Minibinder mutations against a Polaromonas target

The target was the molybdenum cofactor biosynthesis protein F N-terminal domain-containing protein from an unclassified Polaromonas, possibly a single domain of it.

Target sequence: MTTSTFPASLHGKTLRWTFKDGPTKGMKFEHIFEKDGKVTWRSAGPDAKDHHDSASAAVKVSDDVHVVSYLSKESGYTLTVALNLKTGTATGFASNGKDWVQQSGSFEVLGAKG

Starting minibinder sequence: GKIYKIKFTRRFEIKNEDDVRSPAFFEKLGLVDEIQKRVEEFAKKFGVSEDDVFISAFTKKEGNYVEIELIFSYEA

Co-folded model of the target and the binder:
């Protein structure tokens, strides 16, 4: 297994994630992963407020599949997700020392500039 | 674009072991089902696809209670 930074082609781009199950089913979230391991995330839509976290990493599992993880200071949960860049699907878990939830959905890549 | 918006506010009594920030707490309160119902209602009311409805949730702890604000919106 090899540890790598998040793919350069996705730096500065917004990953919009739509959940199909779990406690956030139907919600959309946007993530921007940065070279230095910082992540900005928000709920999609006109009422979005940005959240900033600095503990993130990505692991390339295959040409098409990356596992990304970050610690959300706002929720106290670590989100770890396998992103399939070929199919546009996301599957993972949000967990802490007490609880965990499985979450899956789809994602799309939005450009850094509109 | 014009933004259409509907808000709902709910209050719940919380216990010491409750983690009001957690997604599991949200599900425990039945809010997943309520959100799906409200998305359907919003989409029908405004003649839009459910997939185009944005959902925001905000949580505010007030002593032994949590207030949860659900906002459903569409930008035309």

Every verdict on binding came from a predicted interface score, and the structures too were computed, not measured.

Round 1 combined D19N and S22A in a binder loop with A57Y and F58V in strand 2, and was predicted to diminish binding. Binder Ser22 had rested against target Tyr77, and Phe58 against target Asp47 and Lys49, while the other two residues made only marginal contact. The mutant could not be placed reliably on the target, so no single mutation could be blamed.

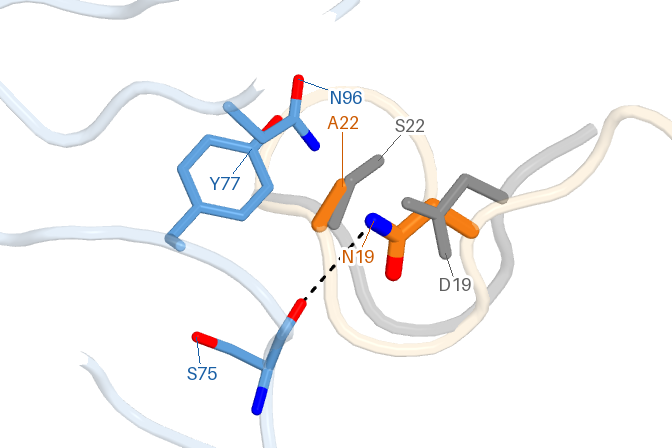
D19N and S22A near target Ser75, Tyr77 and Asn96, with old side chains gray, new ones orange and target residues blue. These views use one predicted model apiece and draw its polar contacts as dashes; some don't hold up in repeat predictions, and the text doesn't count them.

Round 2 tried E17D and V20T in the loop, A24F in helix 1 and F58K in strand 2, a set inferior by the score to the starting design. Binder Ala24 had grazed target Pro23 and Val101, Glu17 had grazed target Lys98, and Val20 had no steady partner. The new complex was too uncertain to show what replaced these contacts or those of binder Phe58.

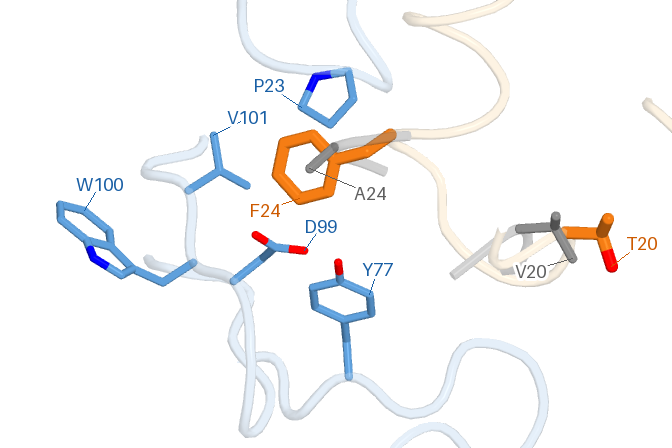
A24F and V20T with target Pro23, Tyr77, Asp99, Trp100 and Val101.

In round 3, V39K in helix 2 and S56V in strand 2 were predicted to boost binding, and both were carried forward. Binder Ser56 had only skimmed target Ser43, Ala44 and Asp47, whereas valine packed against target Ser43 and Ala48. Valine suits a strand and offers a compact nonpolar surface, which may explain the gain. However, binder Lys39 also came just within reach of target Gly26, so the credit could not be divided. Binder Gln36 lost its hold on target Lys25, as did binder Phe54 on target Pro46.

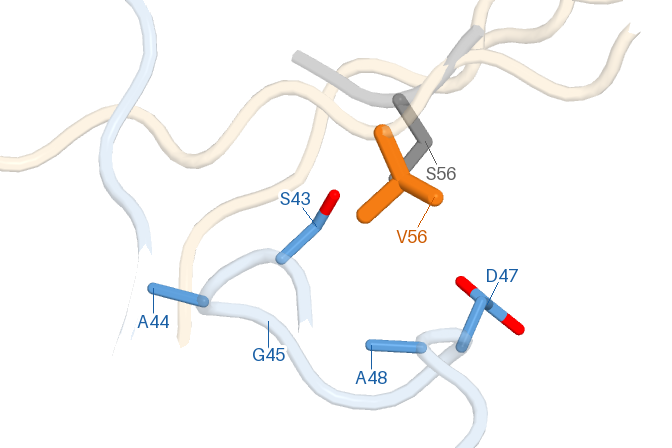
S56V beside target Ser43, Ala44, Gly45, Asp47 and Ala48.

Round 4 made E27I in helix 1, which by the score was inferior to the best design so far. Both side chains lay against target Pro23, and binder Phe58 gained a contact with target Asp47, so the contacts did not explain the decline.

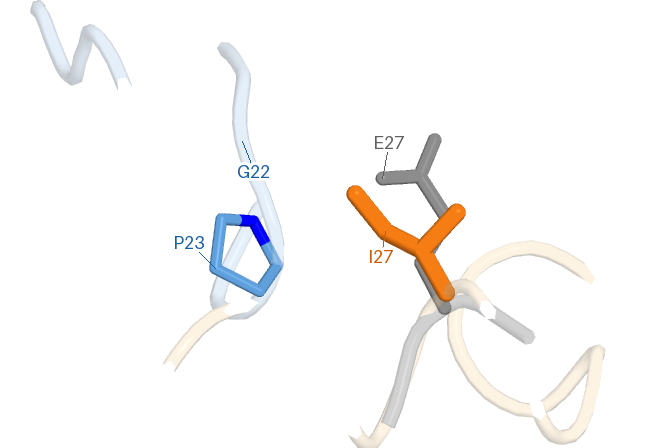
E27I next to target Gly22 and Pro23.

Round 5 brought together K5R in strand 1, D19N in the loop, F26L in helix 1 and F58K in strand 2. The result was superior by the score and became the best design so far. Binder Arg5 preserved the salt bridge to target Asp47, and Lys58 hydrogen-bonded to that residue's backbone, where phenylalanine had leaned on target Lys49. Binder Leu26 settled against target Met27, which phenylalanine had only brushed, and Asn19 approached target Ser75 and Tyr77.

Elsewhere, binder Arg21 gained a salt bridge to target Glu74 and Ala24 met target Pro23, while Val56 left target Ser43. More positive charge near acidic target Asp47 plausibly helped, but no mutation was isolated. D19N and F58K had each appeared in a discarded set, a reminder that a group's result need not apply to every member.

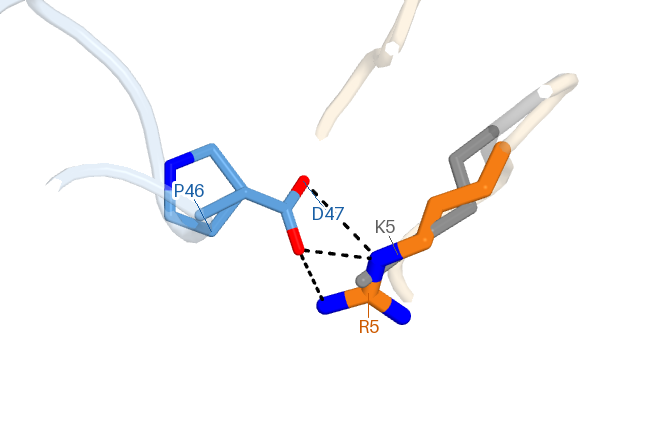
K5R with target Pro46 and Asp47.

A76D, at the binder's C-terminus, left predicted binding about the same in round 6 and was not adopted. Neither alanine nor aspartate had a steady contact with the target.

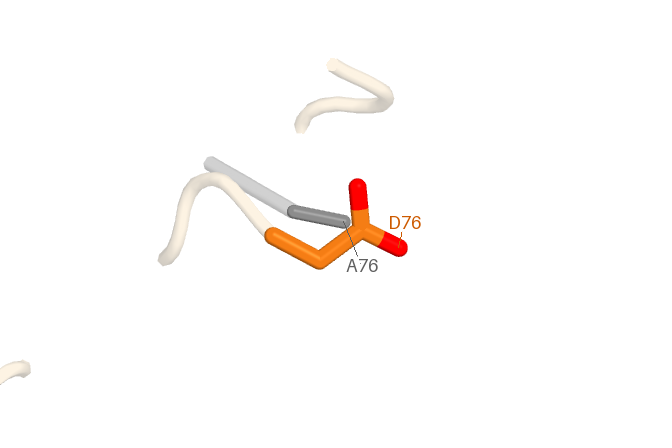
A76D, with no target residue near enough to draw.

Round 7 joined the loop mutations R21S and D51A to L26W in helix 1 and I71K in strand 3, and was predicted to diminish binding sharply. Binder Ser21 still touched target Ser75 but gave up the packing and salt bridge with target Glu74. Binder Trp26, despite its size, made only glancing contact with target Met27 and Pro23. The contacts of binder positions 51 and 71 were unchanged, but Ala24 parted from target Pro23 and Phe54 from target Lys28. Any of these losses could have contributed.

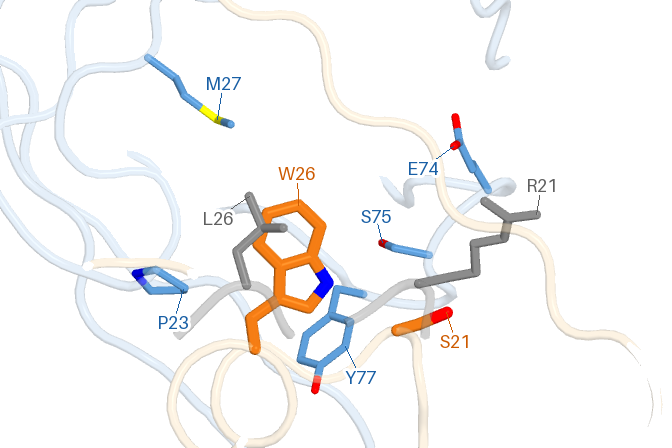
R21S and L26W among target Pro23, Met27, Glu74, Ser75 and Tyr77.

Round 8 changed the loop by R21N alone. It was predicted to boost binding and was kept. Like arginine, binder Asn21 packed against target Glu74 and Ser75, but it exchanged the salt bridge for a hydrogen bond to the backbone of Glu74. Positive charge was evidently unnecessary here. A short amide may hold this target loop with less loss of flexibility than arginine, while reaching farther than serine.

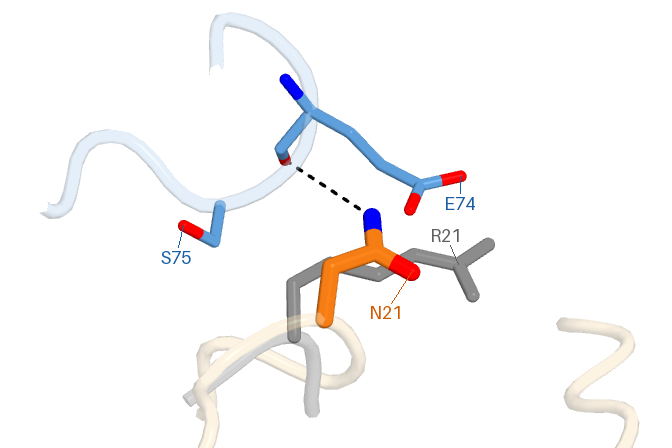
R21N facing target Glu74 and Ser75.

In round 9, N19Y in the loop, V32S in helix 2, V56I in strand 2 and S73N in strand 3 gave a design far inferior by the score. All four binder positions had been engaged: Asn19 with the backbone of target Ser75, Val32 with target Pro23, Val56 with target Asp47 and Ala48, and Ser73 with target Pro46. No trustworthy arrangement emerged for the mutant, leaving the cause unresolved.

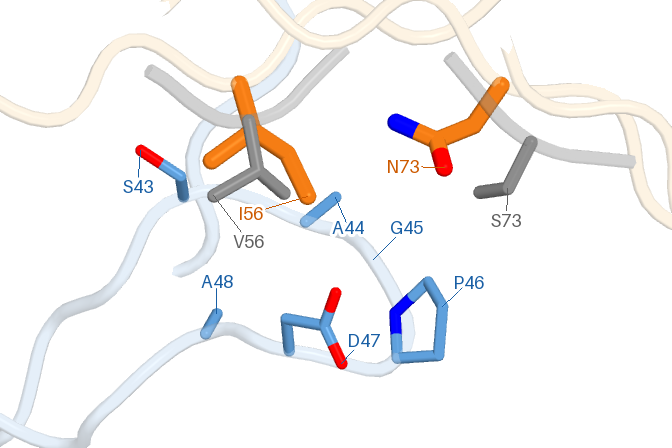
V56I and S73N along the target stretch from Ser43 to Ala48.

Round 10 paired N19Q in the loop with I55T in strand 2, and predicted binding was greatly diminished. The longer binder Gln19 hydrogen-bonded to target Asn96 instead of the backbone of target Ser75. Binder Thr55, smaller and more polar than isoleucine, kept little of the packing against target Met27. Their neighbors suffered too: Asn21 lost contact with target Ser75, Ser22 its hydrogen bond to target Tyr77, and Val56 its contact with target Ala48. Either mutation could have been responsible.

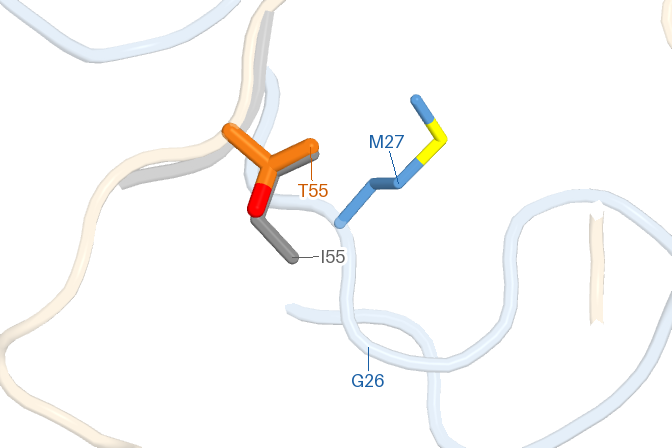
I55T near target Gly26 and Met27.

Round 11 introduced P23Q in the loop, A24Y and L26I in helix 1, and I55W in strand 2. By the score it was far inferior. Previously, binder Pro23 had lain against target Tyr77, Ala24 against target Pro23 and Ile55 against target Met27, with Leu26 in light contact. Two large aromatics might have crowded this patch, but there was no dependable model in which to check.

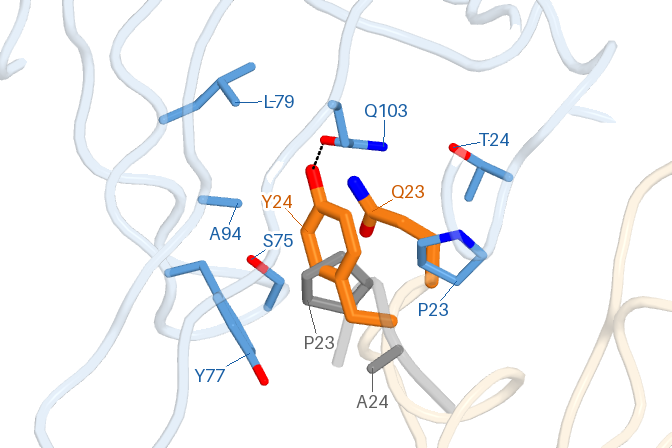
A24Y and P23Q with target residues including Pro23, Thr24, Ser75 and Tyr77.

The single mutation of round 12, A24L in helix 1, was superior by the score and entered the best design so far. Alanine had packed only against target Pro23, while leucine also reached target Asp99 and Val101. The longer aliphatic side chain probably covered more of the nonpolar surface offered by the proline and valine.

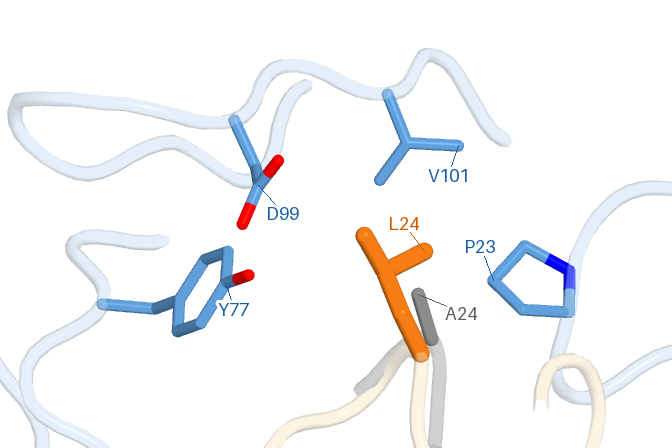
A24L with target Pro23, Tyr77, Asp99 and Val101.

Round 13 tested K39R in helix 2 with I55L in strand 2, a pair predicted to diminish binding. Binder Arg39 kept lysine's hydrogen bond to the backbone of target Gly26 and added packing there, and Leu55 still met target Met27. The contacts offered no explanation, although leucine generally favors strands less than isoleucine does.

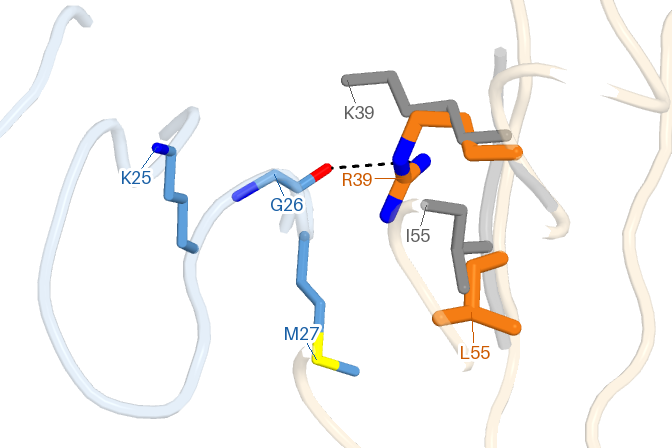
I55L and K39R beside target Lys25, Gly26 and Met27.

With V56Y in strand 2, round 14 was far inferior by the score. Valine had sat against target Asp47 and Ala48, but tyrosine lay on target Gly45 and Pro46. Binder Arg5 and Ile71 both stopped packing against target Asp47, and binder Lys58 lost its hydrogen bond to that residue's backbone. Renewed contact between binder Gln36 and target Lys25 did not compensate. The ring was probably too large to let this target loop sit against the binder's sheet.

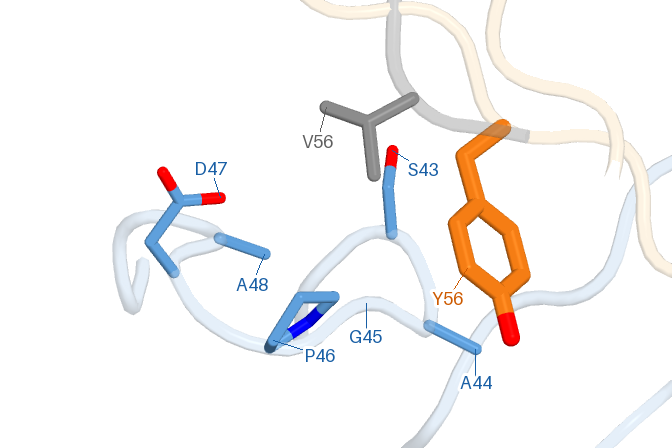
V56Y alongside target residues Ser43 through Ala48.

Round 15 made the loop mutation D18E, which scored about level and was set aside. Neither acidic side chain had a lasting partner on the target.

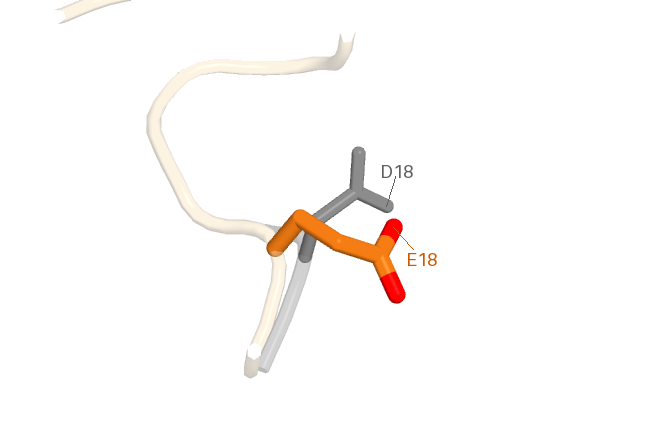
D18E, with no target residue in drawing range.

In round 16, T9I in strand 1 made no appreciable difference to predicted binding. The position stayed out of the interface, and threonine was retained.

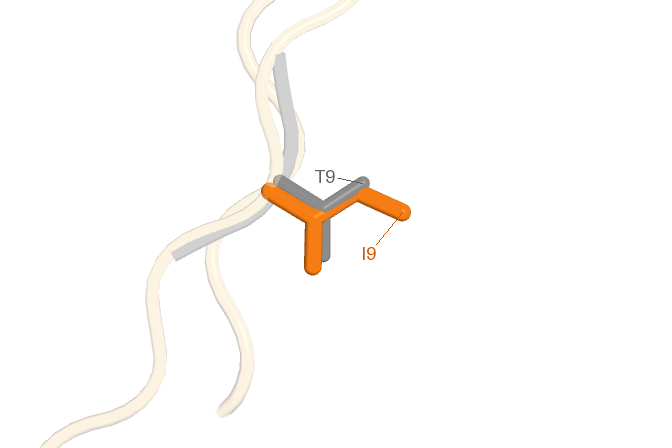
T9I, with no target residue close enough to show.

Round 17 combined F8Y and T9I in strand 1, K37R in helix 2 and I68V in strand 3, and roughly tied with the best design so far. None of these positions steadily touched the target before or after, and the mutations were not carried forward.

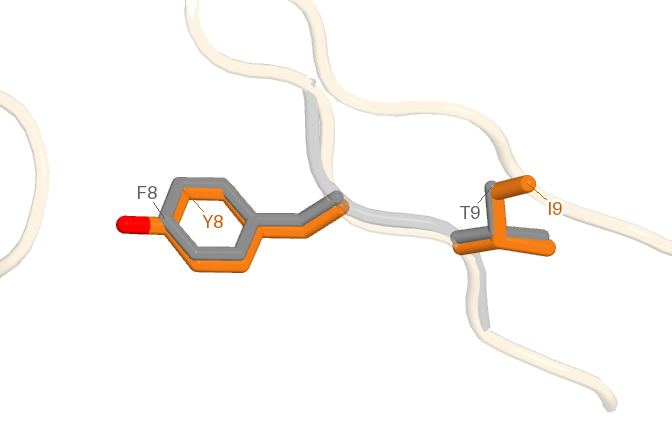
F8Y and T9I, without any nearby target residue to draw.

Round 18 applied S22T in the loop and L26F in helix 1, which together were predicted to diminish binding substantially. Binder Thr22 still lay against target Tyr77 but lacked serine's hydrogen bond to it, and Phe26 lost even leucine's light touch on target Met27. Binder Pro23 gained contacts with target Pro23 and Thr24, while binder Asn21 lost its packing against target Ser75. This suggested a shifted loop, though either mutation might have caused it.

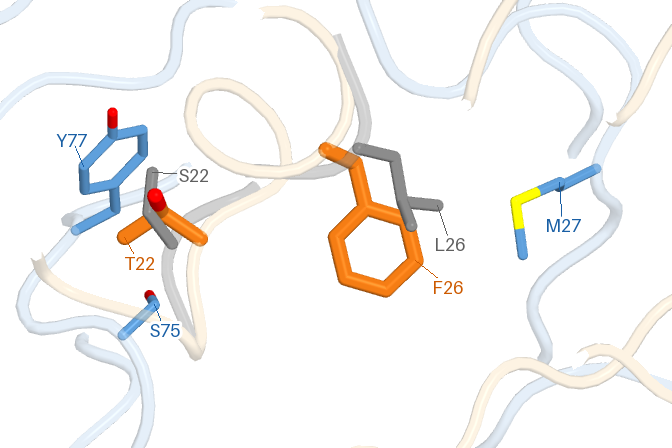
S22T and L26F with target Met27, Ser75 and Tyr77.

The overall best design was that of round 12, carrying K5R, D19N, R21N, A24L, F26L, V39K, S56V and F58K. It was far superior to the start by the score, and its interface was predicted with confidence.

Final sequence: GKIYRIKFTRRFEIKNEDNVNSPLFLEKLGLVDEIQKRKEEFAKKFGVSEDDVFIVAKTKKEGNYVEIELIFSYEA

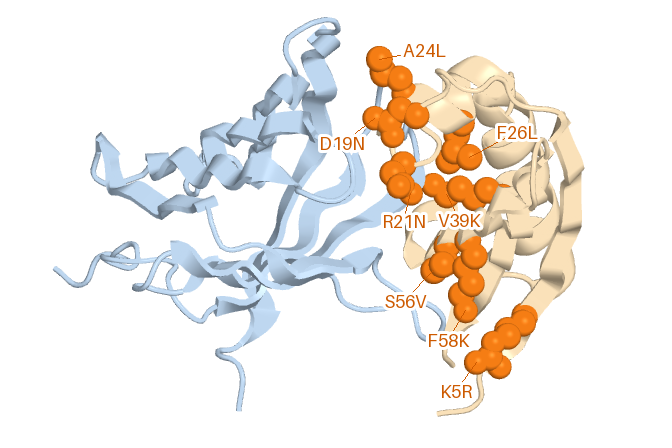
The whole final complex, with the target pale blue, the binder pale orange and side chains that differ from the start as orange spheres.

The predictions favored a binder that engaged three parts of the target. At the target loop around Asp47, they favored a compact valine at binder position 56, accompanied by a salt bridge from Arg5, a hydrogen bond from Lys58 and packing from Ile3, Ile71 and Ser73. At target Glu74, Ser75 and Tyr77, they favored short hydrogen-bonding side chains, namely binder Asn21, Asn19 and Ser22, with binder Pro23 against the tyrosine. At target Pro23, Val101 and Met27, they favored medium-sized aliphatic groups, namely binder Leu24, Val32 and Ile55, with Leu26 nearby. Alongside, binder Lys39 bonded to the backbone of target Gly26, and binder Phe54 covered target Arg16, Lys28, Ala44 and Gly45. Only R21N and A24L were isolated as gains, so the other preferences were less certain.

The predictions disfavored tyrosine at binder position 56 and isoleucine at 27, each tested alone. On the weaker evidence of combined mutations, they also disfavored aromatics at binder positions 24 and 26, and replacing Asn19, Ser22 or Ile55. Rounds confined to positions outside the interface brought no predicted benefit.